# Reading a nanobody interface on a DUF1697 domain protein

A valine set among glycines and asparagines is the most distinctive residue of this site. It offers a small greasy contact in a loop that otherwise presents mostly backbone and polar groups. The loop belongs to a DUF1697 domain-containing protein from Henriciella, and the binder is a nanobody. Structures and outcomes here are all computed: each verdict reflects how a prediction model sees the interface, not a laboratory measurement.

Target: MNQWVVFLRGVNVGGNNKLPMKPLRDAMEAAGFEDVQTYIQSGNIVFRSSHASADAVGKAVTKLIEGAFGFAPRSHVRSADQLSRAIADNPFATKAQNDPKTVHVFFLAEAPGHKADLDAIYDLRAKSERTELIDDVFYLYAPDGIGRSKLVAQIEKWIPVPMTERNLRTVLAVHAMAATEGS

Starting binder: EVQLVESGGGLVQAGDSLRLSCTASGRTDSIRGVAWFRQAPGKEREFVSVINLKNGGPDYADSVRGRFSISADSAKNTVYLQMNSLKPEDTAVYYCAVLVYSLLSEIEDDSYYGHWGQGTQVTVSS

Predicted starting complex, target first:
Amino acid sequence: MNQWVVFLRGVNVGGNNKLPMKPLRDAMEAAGFEDVQTYIQSGNIVFRSSHASADAVGKAVTKLIEGAFGFAPRSHVRSADQLSRAIADNPFATKAQNDPKTVHVFFLAEAPGHKADLDAIYDLRAKSERTELIDDVFYLYAPDGIGRSKLVAQIEKWIPVPMTERNLRTVLAVHAMAATEGS
Amino acid sequence: EVQLVESGGGLVQAGDSLRLSCTASGRTDSIRGVAWFRQAPGKEREFVSVINLKNGGPDYADSVRGRFSISADSAKNTVYLQMNSLKPEDTAVYYCAVLVYSLLSEIEDDSYYGHWGQGTQVTVSS
Repeated sequence: MNQWVVFLRGVNVGGNNKLPMKPLRDAMEAAGFEDVQTYIQSGNIVFRSSHASADAVGKAVTKLIEGAFGFAPRSHVRSADQLSRAIADNPFATKAQNDPKTVHVFFLAEAPGHKADLDAIYDLRAKSERTELIDDVFYLYAPDGIGRSKLVAQIEKWIPVPMTERNLRTVLAVHAMAATEGS
Repeated sequence: EVQLVESGGGLVQAGDSLRLSCTASGRTDSIRGVAWFRQAPGKEREFVSVINLKNGGPDYADSVRGRFSISADSAKNTVYLQMNSLKPEDTAVYYCAVLVYSLLSEIEDDSYYGHWGQGTQVTVSS
């Protein structure tokens, strides 16, 4: 059995996509997922499964949520090893050591290759913002927050693959939950 | 540009109720949601409640769930936070903030909010 992490896009943002975390954990356990844990309300799920691929995991989780809760959020899936690598590859770890919420991690559904227009992204950065795309993870250092970031407003235009975002504090917490099993 | 004005803060006793208002002006058509945050002295700013203006659904931090209620009056461009059964632990400066970008899933993270009110003080004495 492998350790998996799922980041759901667009749950519990107010409104119709309410996904209560305890009923979600119970439904996943009933469906054969093991050691199901969630972190906060934004759809961060850690579990063990015999599914052999991230794609199979993502489809199974989205289908379960649709059947039990009536909506089908996109699942962004990483193995525990992939999440560990994303954290290790974070080029802004030193800058964010005392304030991990200043780093925003965008998990892409796939490495965008030449679909990404990184020159457009570079031109949109605020002076204080730093960015790096490594494989299927885009890192944004934003010490002034992202609520008015021109880059964030247009990122899906210039990196046109499905994505979801978490701050580094959340990513580190989810990683710690996944790591307790595989030490 | 969006401007936000909070009102309704004050000094109350434990068990009392208070109603905060957040009125938005300017370019309000881009607002996806309105949240309340609070900050006690020496503490990090923390999420209290949010309302999604597109579909009307509210959400709450666990510490206030069942005691606080958020609502919107779109005709007045105003969001209300009804705070019941107040405790000394609720003492803080309360800020309203607006969320513009729908990509952002972690609505409890204050770095996601670009437009903030000046804050209103709520003090709950025991």

Numbering runs sequentially along each chain. The valine is target Val13. In the starting model, binder Ile107 in CDR3 packs against it, while Asn52 and Asn55 in CDR2 hydrogen-bond to the backbone of the surrounding loop. The rest of CDR3 crosses a strand carrying target Glu165, Arg166 and Asn167, and pairs backbone to backbone with target Ile146 and Gly147. Binder Asp109 and Asp110 form salt bridges with target Lys101. This starting design is the first baseline.

## Trial 1: p.Gly57Met/p.Tyr112Asp

The trial joins p.Gly57Met in CDR2 to p.Tyr112Asp in CDR3, and the pair scores far below the baseline. Tyr112 packs on target His104, Ile146 and Glu165 and hydrogen-bonds to Glu165. Asp112 loses all of that and leaves a negative charge near the negative Glu165, a likely source of repulsion. At the other site, Gly57 only grazes target Gly14 and Gly15, whereas Met57 packs on target Lys18. That new contact does not rescue the pair, though the two effects cannot be separated. The baseline stays.

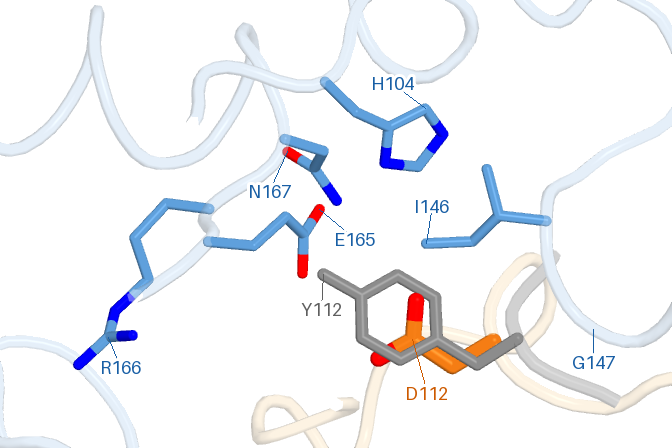
Close-up of p.Tyr112Asp with target His104, Ile146, Gly147, Glu165, Arg166 and Asn167; old side chain gray, new one orange, target residues blue. Here and below, any dashes link polar atoms that lie close in one sampled model; a bond that most other predictions lack is treated as absent in the text.

## Trial 2: p.Asn52Gln/p.Asp59Tyr

Two CDR2 mutations, p.Asn52Gln and p.Asp59Tyr, are together predicted to bind worse than the baseline. Asn52 hydrogen-bonds to the backbone of target Val13 and Gly14. Gln52 keeps the bond to Val13 and the packing on Gly14 but drops the second bond. Asp59 has only a light contact with target Asn12, while Tyr59 packs on both Asn12 and Val13. Nearby, binder Pro58 loses its backbone hydrogen bond to target Lys18. Two larger side chains may crowd this loop, but the contacts do not settle the matter. The baseline is unchanged.

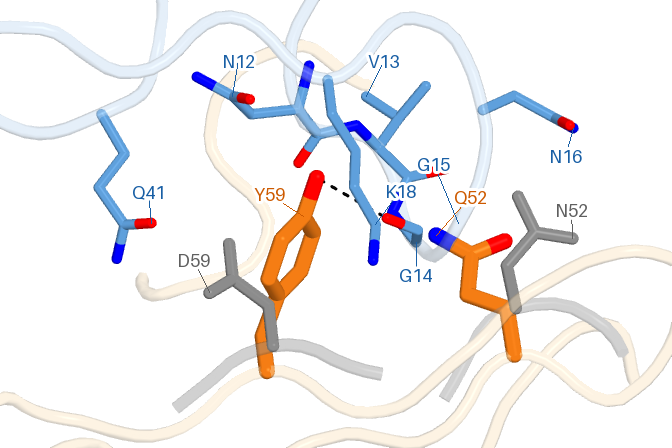
Close-up of p.Asn52Gln and p.Asp59Tyr with target Val13, Gly14, Gly15, Asn16, Lys18 and Gln41, among others.

## Trial 3: p.Asn52Thr/p.Gly114Ala

With p.Asn52Thr in CDR2 and p.Gly114Ala late in CDR3, the score is about level with the baseline. Thr52 gives up both hydrogen bonds to the loop backbone and keeps only a slight touch on target Gly14. Ala114 turns Gly114's light contact with target Gly147 and Arg148 into packing. Elsewhere, binder Ser105 gains a hydrogen bond to the backbone of target Glu165, while Tyr101 loses its bond to the backbone of target Ser149. Gains and losses may roughly cancel. With no improvement, the baseline is kept.

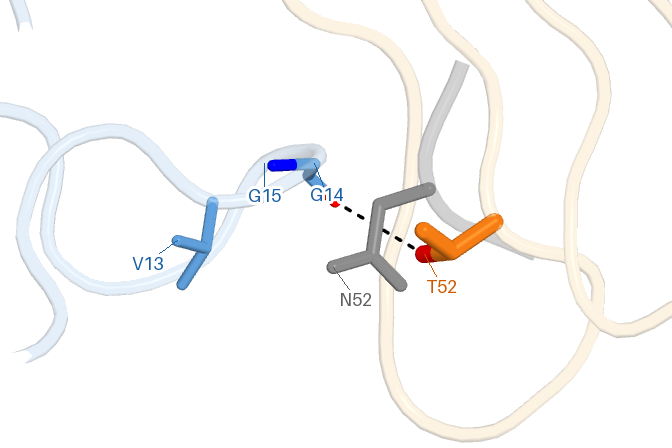
Close-up of p.Asn52Thr with target Val13, Gly14 and Gly15.

## Trial 4: p.Ser111Thr/p.Tyr113Glu

The CDR3 mutations p.Ser111Thr and p.Tyr113Glu are together predicted to destabilize the complex strongly. Ser111 pairs through its backbone with target Ile146 and Gly147, and Tyr113 sits lightly against Gly147. For the variant, the model offers no placement it trusts, so there are no new contacts to compare. Extra bulk at Ser111, where the chains run close, is one possible cause, but the change at 113 could equally be responsible. The baseline stands.

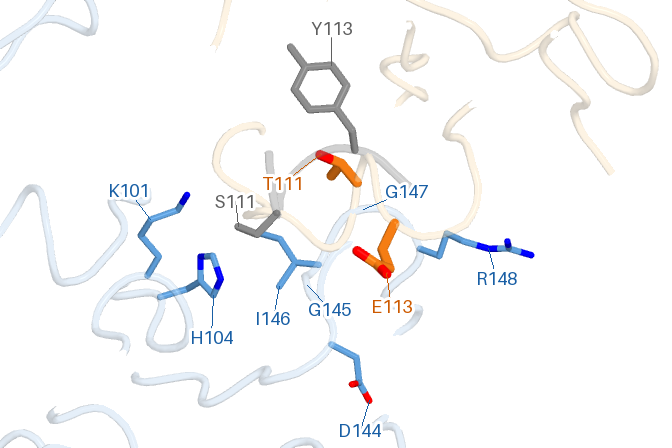
Close-up of p.Ser111Thr and p.Tyr113Glu, laid onto the earlier design's pose, with target Lys101, His104, Ile146, Gly147 and Arg148, among others.

## Trial 5: p.Leu103Met/p.Ile107His

Here p.Leu103Met and p.Ile107His, both in CDR3, leave the design inferior to the baseline by the score. Leu103 packs on target Phe106 and Met163; Met103 keeps only Phe106. Ile107 packs on target Val13, while His107 merely skims Asn12, Val13 and Gly14. Binder Tyr101 also loses its packing on target Val152. Weaker contact with Val13 is a reasonable suspect, although Met103 may share the blame. The baseline does not move.

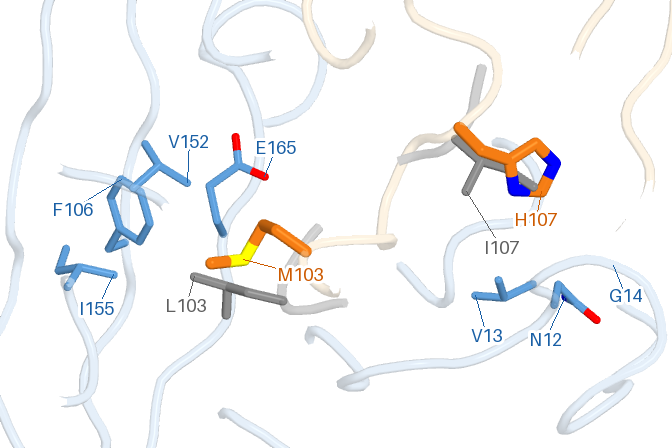
Close-up of p.Leu103Met and p.Ile107His with target Asn12, Val13, Gly14, Phe106, Val152, Ile155 and Glu165.

## Trial 6: p.Tyr101His/p.Ser105Thr

Pairing p.Tyr101His with p.Ser105Thr in CDR3 brings no clear change in score. Tyr101 packs on target Gly147, Arg148, Val152 and Ala153 and hydrogen-bonds to the backbone of Ser149. The smaller His101 retains only the packing on Gly147. Ser105 touches several target residues lightly, and Thr105 adds a hydrogen bond to the backbone of target Glu165. That new bond may offset some of what is lost at 101, but the pair cannot show how much each matters. The baseline remains.

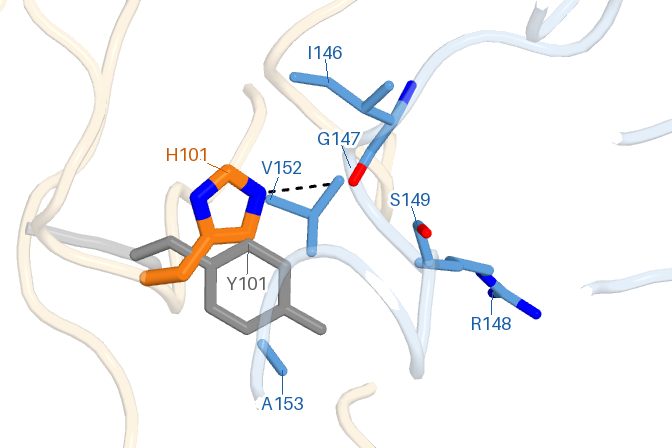
Close-up of p.Tyr101His with target Ile146, Gly147, Arg148, Ser149, Val152 and Ala153.

## Trial 7: p.Asn52Asp/p.Ser105Ala

The combination of p.Asn52Asp in CDR2 and p.Ser105Ala in CDR3 is expected to hurt binding. Asp52 exchanges Asn52's bonds to the backbone of target Val13 and Gly14 for a single hydrogen bond to Asn16. Ala105 has no hydroxyl and makes only light contact with target Ser42, Glu165 and Arg166. Binder Glu106 gains a hydrogen bond to target Asn167, but Pro58 loses its bond to Lys18. Ala105's inability to hydrogen-bond through its side chain may contribute; the share due to Asp52 is unknown. The baseline is retained.

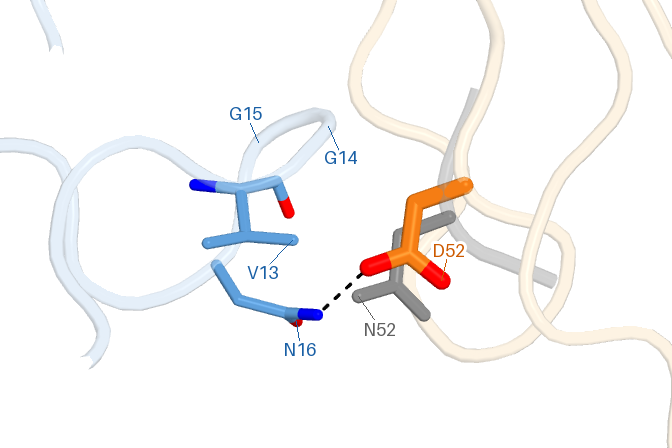
Close-up of p.Asn52Asp with target Val13, Gly14, Gly15 and Asn16.

## Trial 8: p.Leu103Phe/p.Ser105Asp

Next come p.Leu103Phe and p.Ser105Asp in CDR3, and the pair scores above the baseline. Leu103 packs on target Phe106 and Met163; Phe103 keeps both and also reaches Arg9, Glu156 and Glu165. Ser105's light contacts give way to a salt bridge between Asp105 and target Arg9, with hydrogen bonds to Thr164 and the backbone of Gly10. Opposite charges at 105 and Arg9 plausibly help, as may the broader aromatic ring at 103. The gain comes despite the loss of Asn52's bond to the Val13 backbone. Both mutations carry forward into a new baseline.

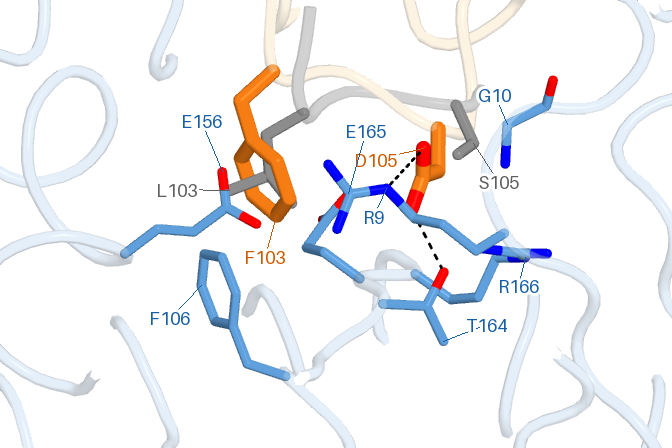
Close-up of p.Leu103Phe and p.Ser105Asp with target Arg9, Gly10, Phe106, Glu156, Thr164, Glu165 and Arg166.

## Trial 9: p.Glu108Phe/p.Asp109Glu

Adding p.Glu108Phe and p.Asp109Glu, neighbors in CDR3, is predicted to bind worse than the new baseline. Glu108 hydrogen-bonds to the backbone of target Gln41; Phe108 gives that up to pack on Asn12, Gln41 and Ser42. Glu109 keeps Asp109's hydrogen bond to target Asn167 and gains a salt bridge with Arg169. Meanwhile, binder Glu106 loses its bond to the Asn167 backbone, and Ser111 loses its pairing with Gly147. The bulky Phe108 may disturb its neighbors, but these mixed contacts do not fully explain the result. The baseline holds.

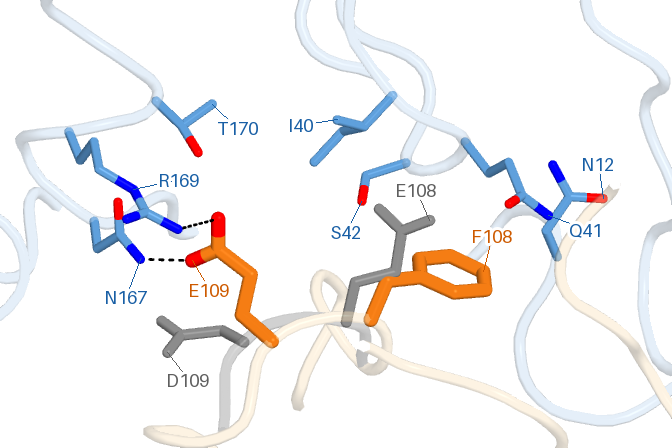
Close-up of p.Glu108Phe and p.Asp109Glu with target Asn12, Ile40, Gln41, Ser42, Asn167, Arg169 and Thr170.

## Trial 10: p.Arg32Tyr/p.Asp109Glu

This time p.Asp109Glu is joined by p.Arg32Tyr in CDR1, and the score stays about where it was. Arg32 has no steady contact with the target, and Tyr32 only brushes Val13 and Asn16. Glu109 keeps the hydrogen bond to target Asn167, this time without a salt bridge to Arg169. Binder Phe103 shifts its packing from target Arg9 toward Val152 and Ala153. Since Asp and Glu carry the same charge, a near-neutral result is unsurprising. Neither mutation is adopted.

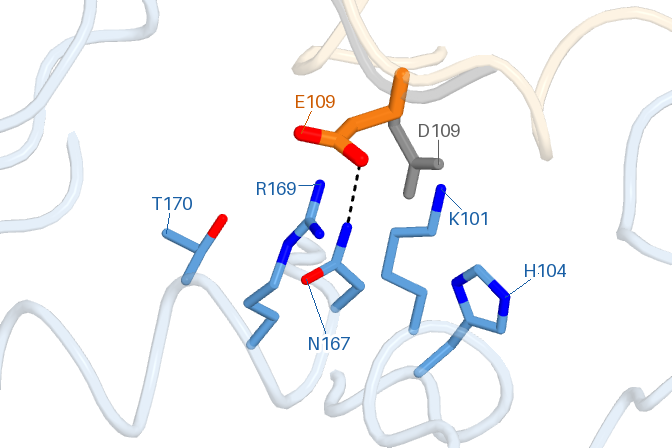
Close-up of p.Asp109Glu with target Lys101, His104, Asn167, Arg169 and Thr170.

## Trial 11: p.Leu104Ile/p.Gly114Arg

In CDR3, p.Leu104Ile and p.Gly114Arg together put the design far below the baseline. Leu104 lightly touches target Val13 and Ile146, and Gly114 uses its backbone to hydrogen-bond with target Arg148. The model cannot settle on a reliable arrangement for the variant, so the fate of these contacts is unknown. Replacing glycine with a long side chain close to the target may cause a clash, but p.Leu104Ile is not cleared. The baseline stays in place.

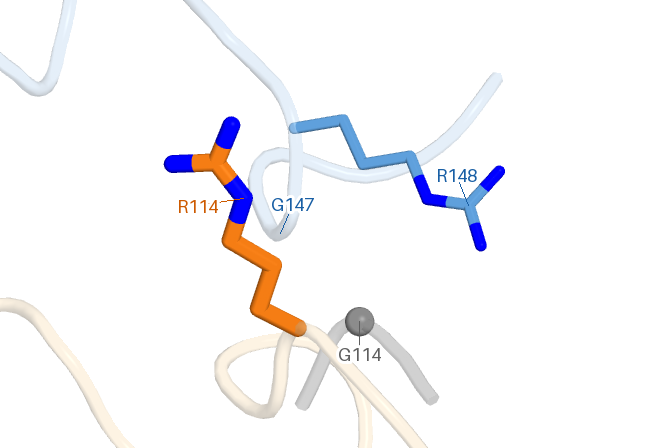
Close-up of p.Gly114Arg with target Gly147 and Arg148.

## Trial 12: p.Ile107Ser/p.Ser111Gly

Two reductions in size, p.Ile107Ser and p.Ser111Gly in CDR3, are predicted to stabilize the complex relative to the baseline. Ser107 still packs on target Val13, and Gly111 preserves the backbone pairing with Ile146 and Gly147. Binder Val50 now packs on Val13 as well, and Asn52 hydrogen-bonds to the backbone of target Asn12 and Val13 instead of Gly14. Smaller side chains may let CDR2 settle closer to the loop. The gain outweighs the loss of a salt bridge between binder Glu44 and target Arg169. Both mutations join the baseline, with no way to divide the credit.

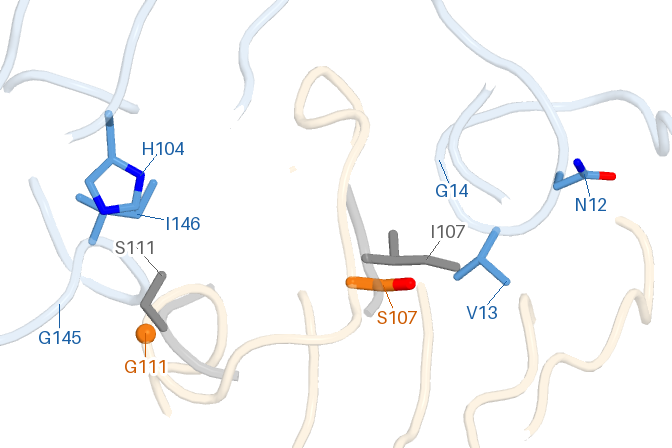
Close-up of p.Ile107Ser and p.Ser111Gly with target Asn12, Val13, Gly14, His104, Gly145 and Ile146.

## Trial 13: p.Leu104Tyr/p.Glu106Met

For p.Leu104Tyr with p.Glu106Met, again in CDR3, the score falls far below the baseline. Leu104 now packs on target Ile146, Val152 and Glu165, but Tyr104 makes only scattered light contacts. Glu106 hydrogen-bonds to target Thr170 and to the backbone of Asn167. Met106 keeps the packing on Arg166 and Thr170 and adds Ile40, yet loses both bonds. Methionine's nonpolar side chain cannot replace Glu106's polar role, which probably costs something, as may the poorer fit at 104. The baseline is untouched.

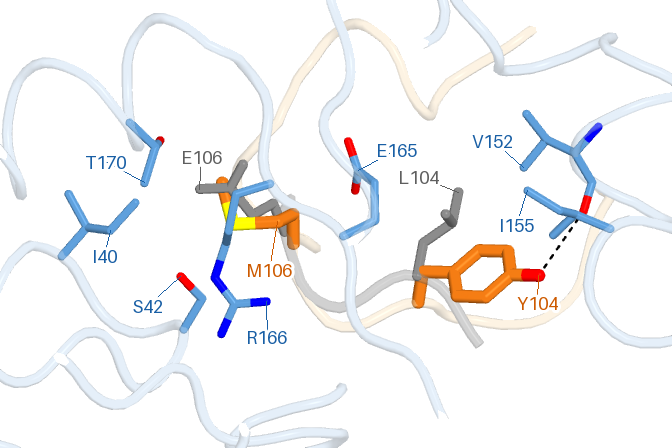
Close-up of p.Leu104Tyr and p.Glu106Met with target Ile40, Ser42, Val152, Ile155, Glu165, Arg166 and Thr170.

## Trial 14: p.Gly57Phe/p.Glu108Met

Combining p.Gly57Phe in CDR2 with p.Glu108Met in CDR3 gives a design superior to the baseline by the score. Gly57 barely meets target Lys18, whereas Phe57 packs on Asn12, Val13, Lys18 and Gln41. At 108, both Glu and Met pack on target Ile40. Binder Phe103 also gains a backbone hydrogen bond to Arg9. The likeliest contribution is the broad aromatic surface that Phe57 lays over the loop, though nonpolar Met108 beside Ile40 may help too. Both changes enter the baseline.

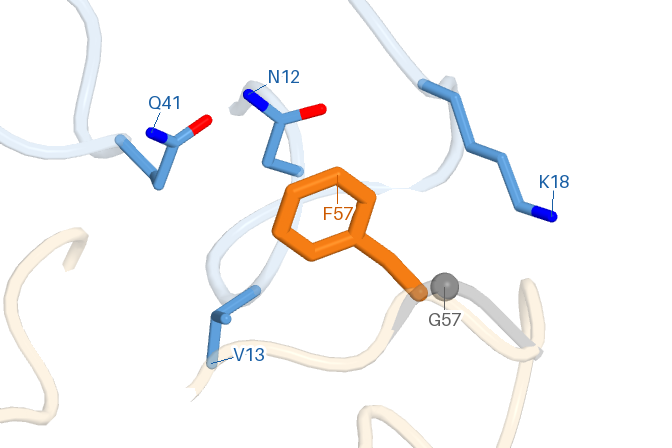
Close-up of p.Gly57Phe with target Asn12, Val13, Lys18 and Gln41.

## Trial 15: p.Ser107Arg/p.Gly114Asn

Introducing p.Ser107Arg and p.Gly114Asn into CDR3 is expected to hurt badly. Ser107 packs on target Val13, and Gly114 makes a backbone hydrogen bond to target Arg148. As the model finds no dependable pose for the variant, the new contacts cannot be read. Both replacements are larger than what they displace, so crowding is a fair guess, without saying which matters more. The baseline does not change.

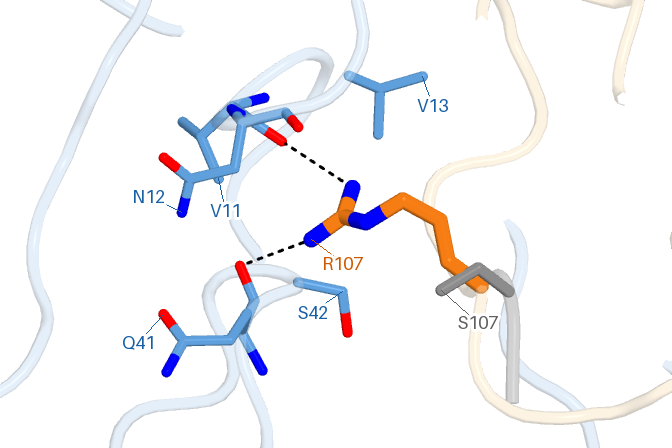
Close-up of p.Ser107Arg with target Val11, Asn12, Val13, Gln41 and Ser42.

## The best design

The best design overall is the baseline set in trial 14. It carries p.Gly57Phe/p.Leu103Phe/p.Ser105Asp/p.Ile107Ser/p.Glu108Met/p.Ser111Gly and scores far above the start.

Best binder: EVQLVESGGGLVQAGDSLRLSCTASGRTDSIRGVAWFRQAPGKEREFVSVINLKNGFPDYADSVRGRFSISADSAKNTVYLQMNSLKPEDTAVYYCAVLVYSFLDESMDDGYYGHWGQGTQVTVSS

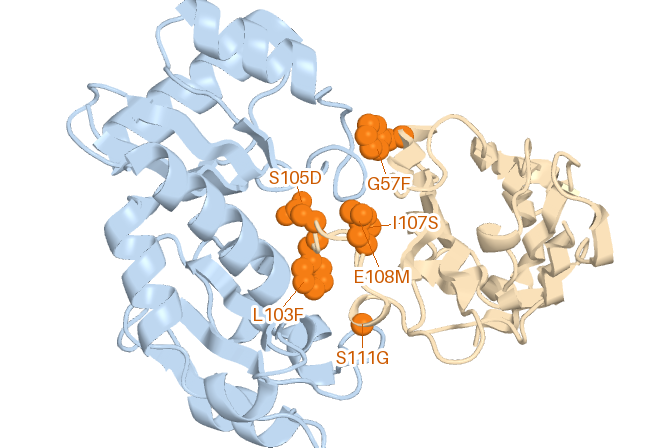
The whole complex of the best design, target pale blue and binder pale orange, with side chains that differ from the start as orange spheres.

## What this target wants from a binder

Around target Val13, the predictions favor a broad aromatic at binder 57 and a small residue at 107. Serine there keeps the contact, while histidine and arginine both appear in losing pairs. Asn52 is worth keeping, but its hydrogen bonds do not look indispensable, since threonine came out level alongside p.Gly114Ala.

Near target Arg9, an acid at 105 and phenylalanine at 103 are favored as a pair. Leu104 is best left alone: isoleucine and tyrosine both sit in strongly losing pairs. At 108, methionine is part of a gain and phenylalanine part of a loss.

Along the target strand from Glu165 to Asn167, keep Tyr112 for its packing and hydrogen bonding, and Glu106 for its polar contacts. Avoid placing an acid at 112, beside Glu165. Asp109 tolerates glutamate in one pairing but not in another, so there is no clear reason to change it. Asp110, never varied, keeps its salt bridge with target Lys101 in the best model.

Where CDR3 runs close to target Ile146, Gly147 and Arg148, small residues are the safer choice: glycine at 111, and glycine or perhaps alanine at 114. Every lesson here comes from paired mutations, so testing them singly is the natural next step.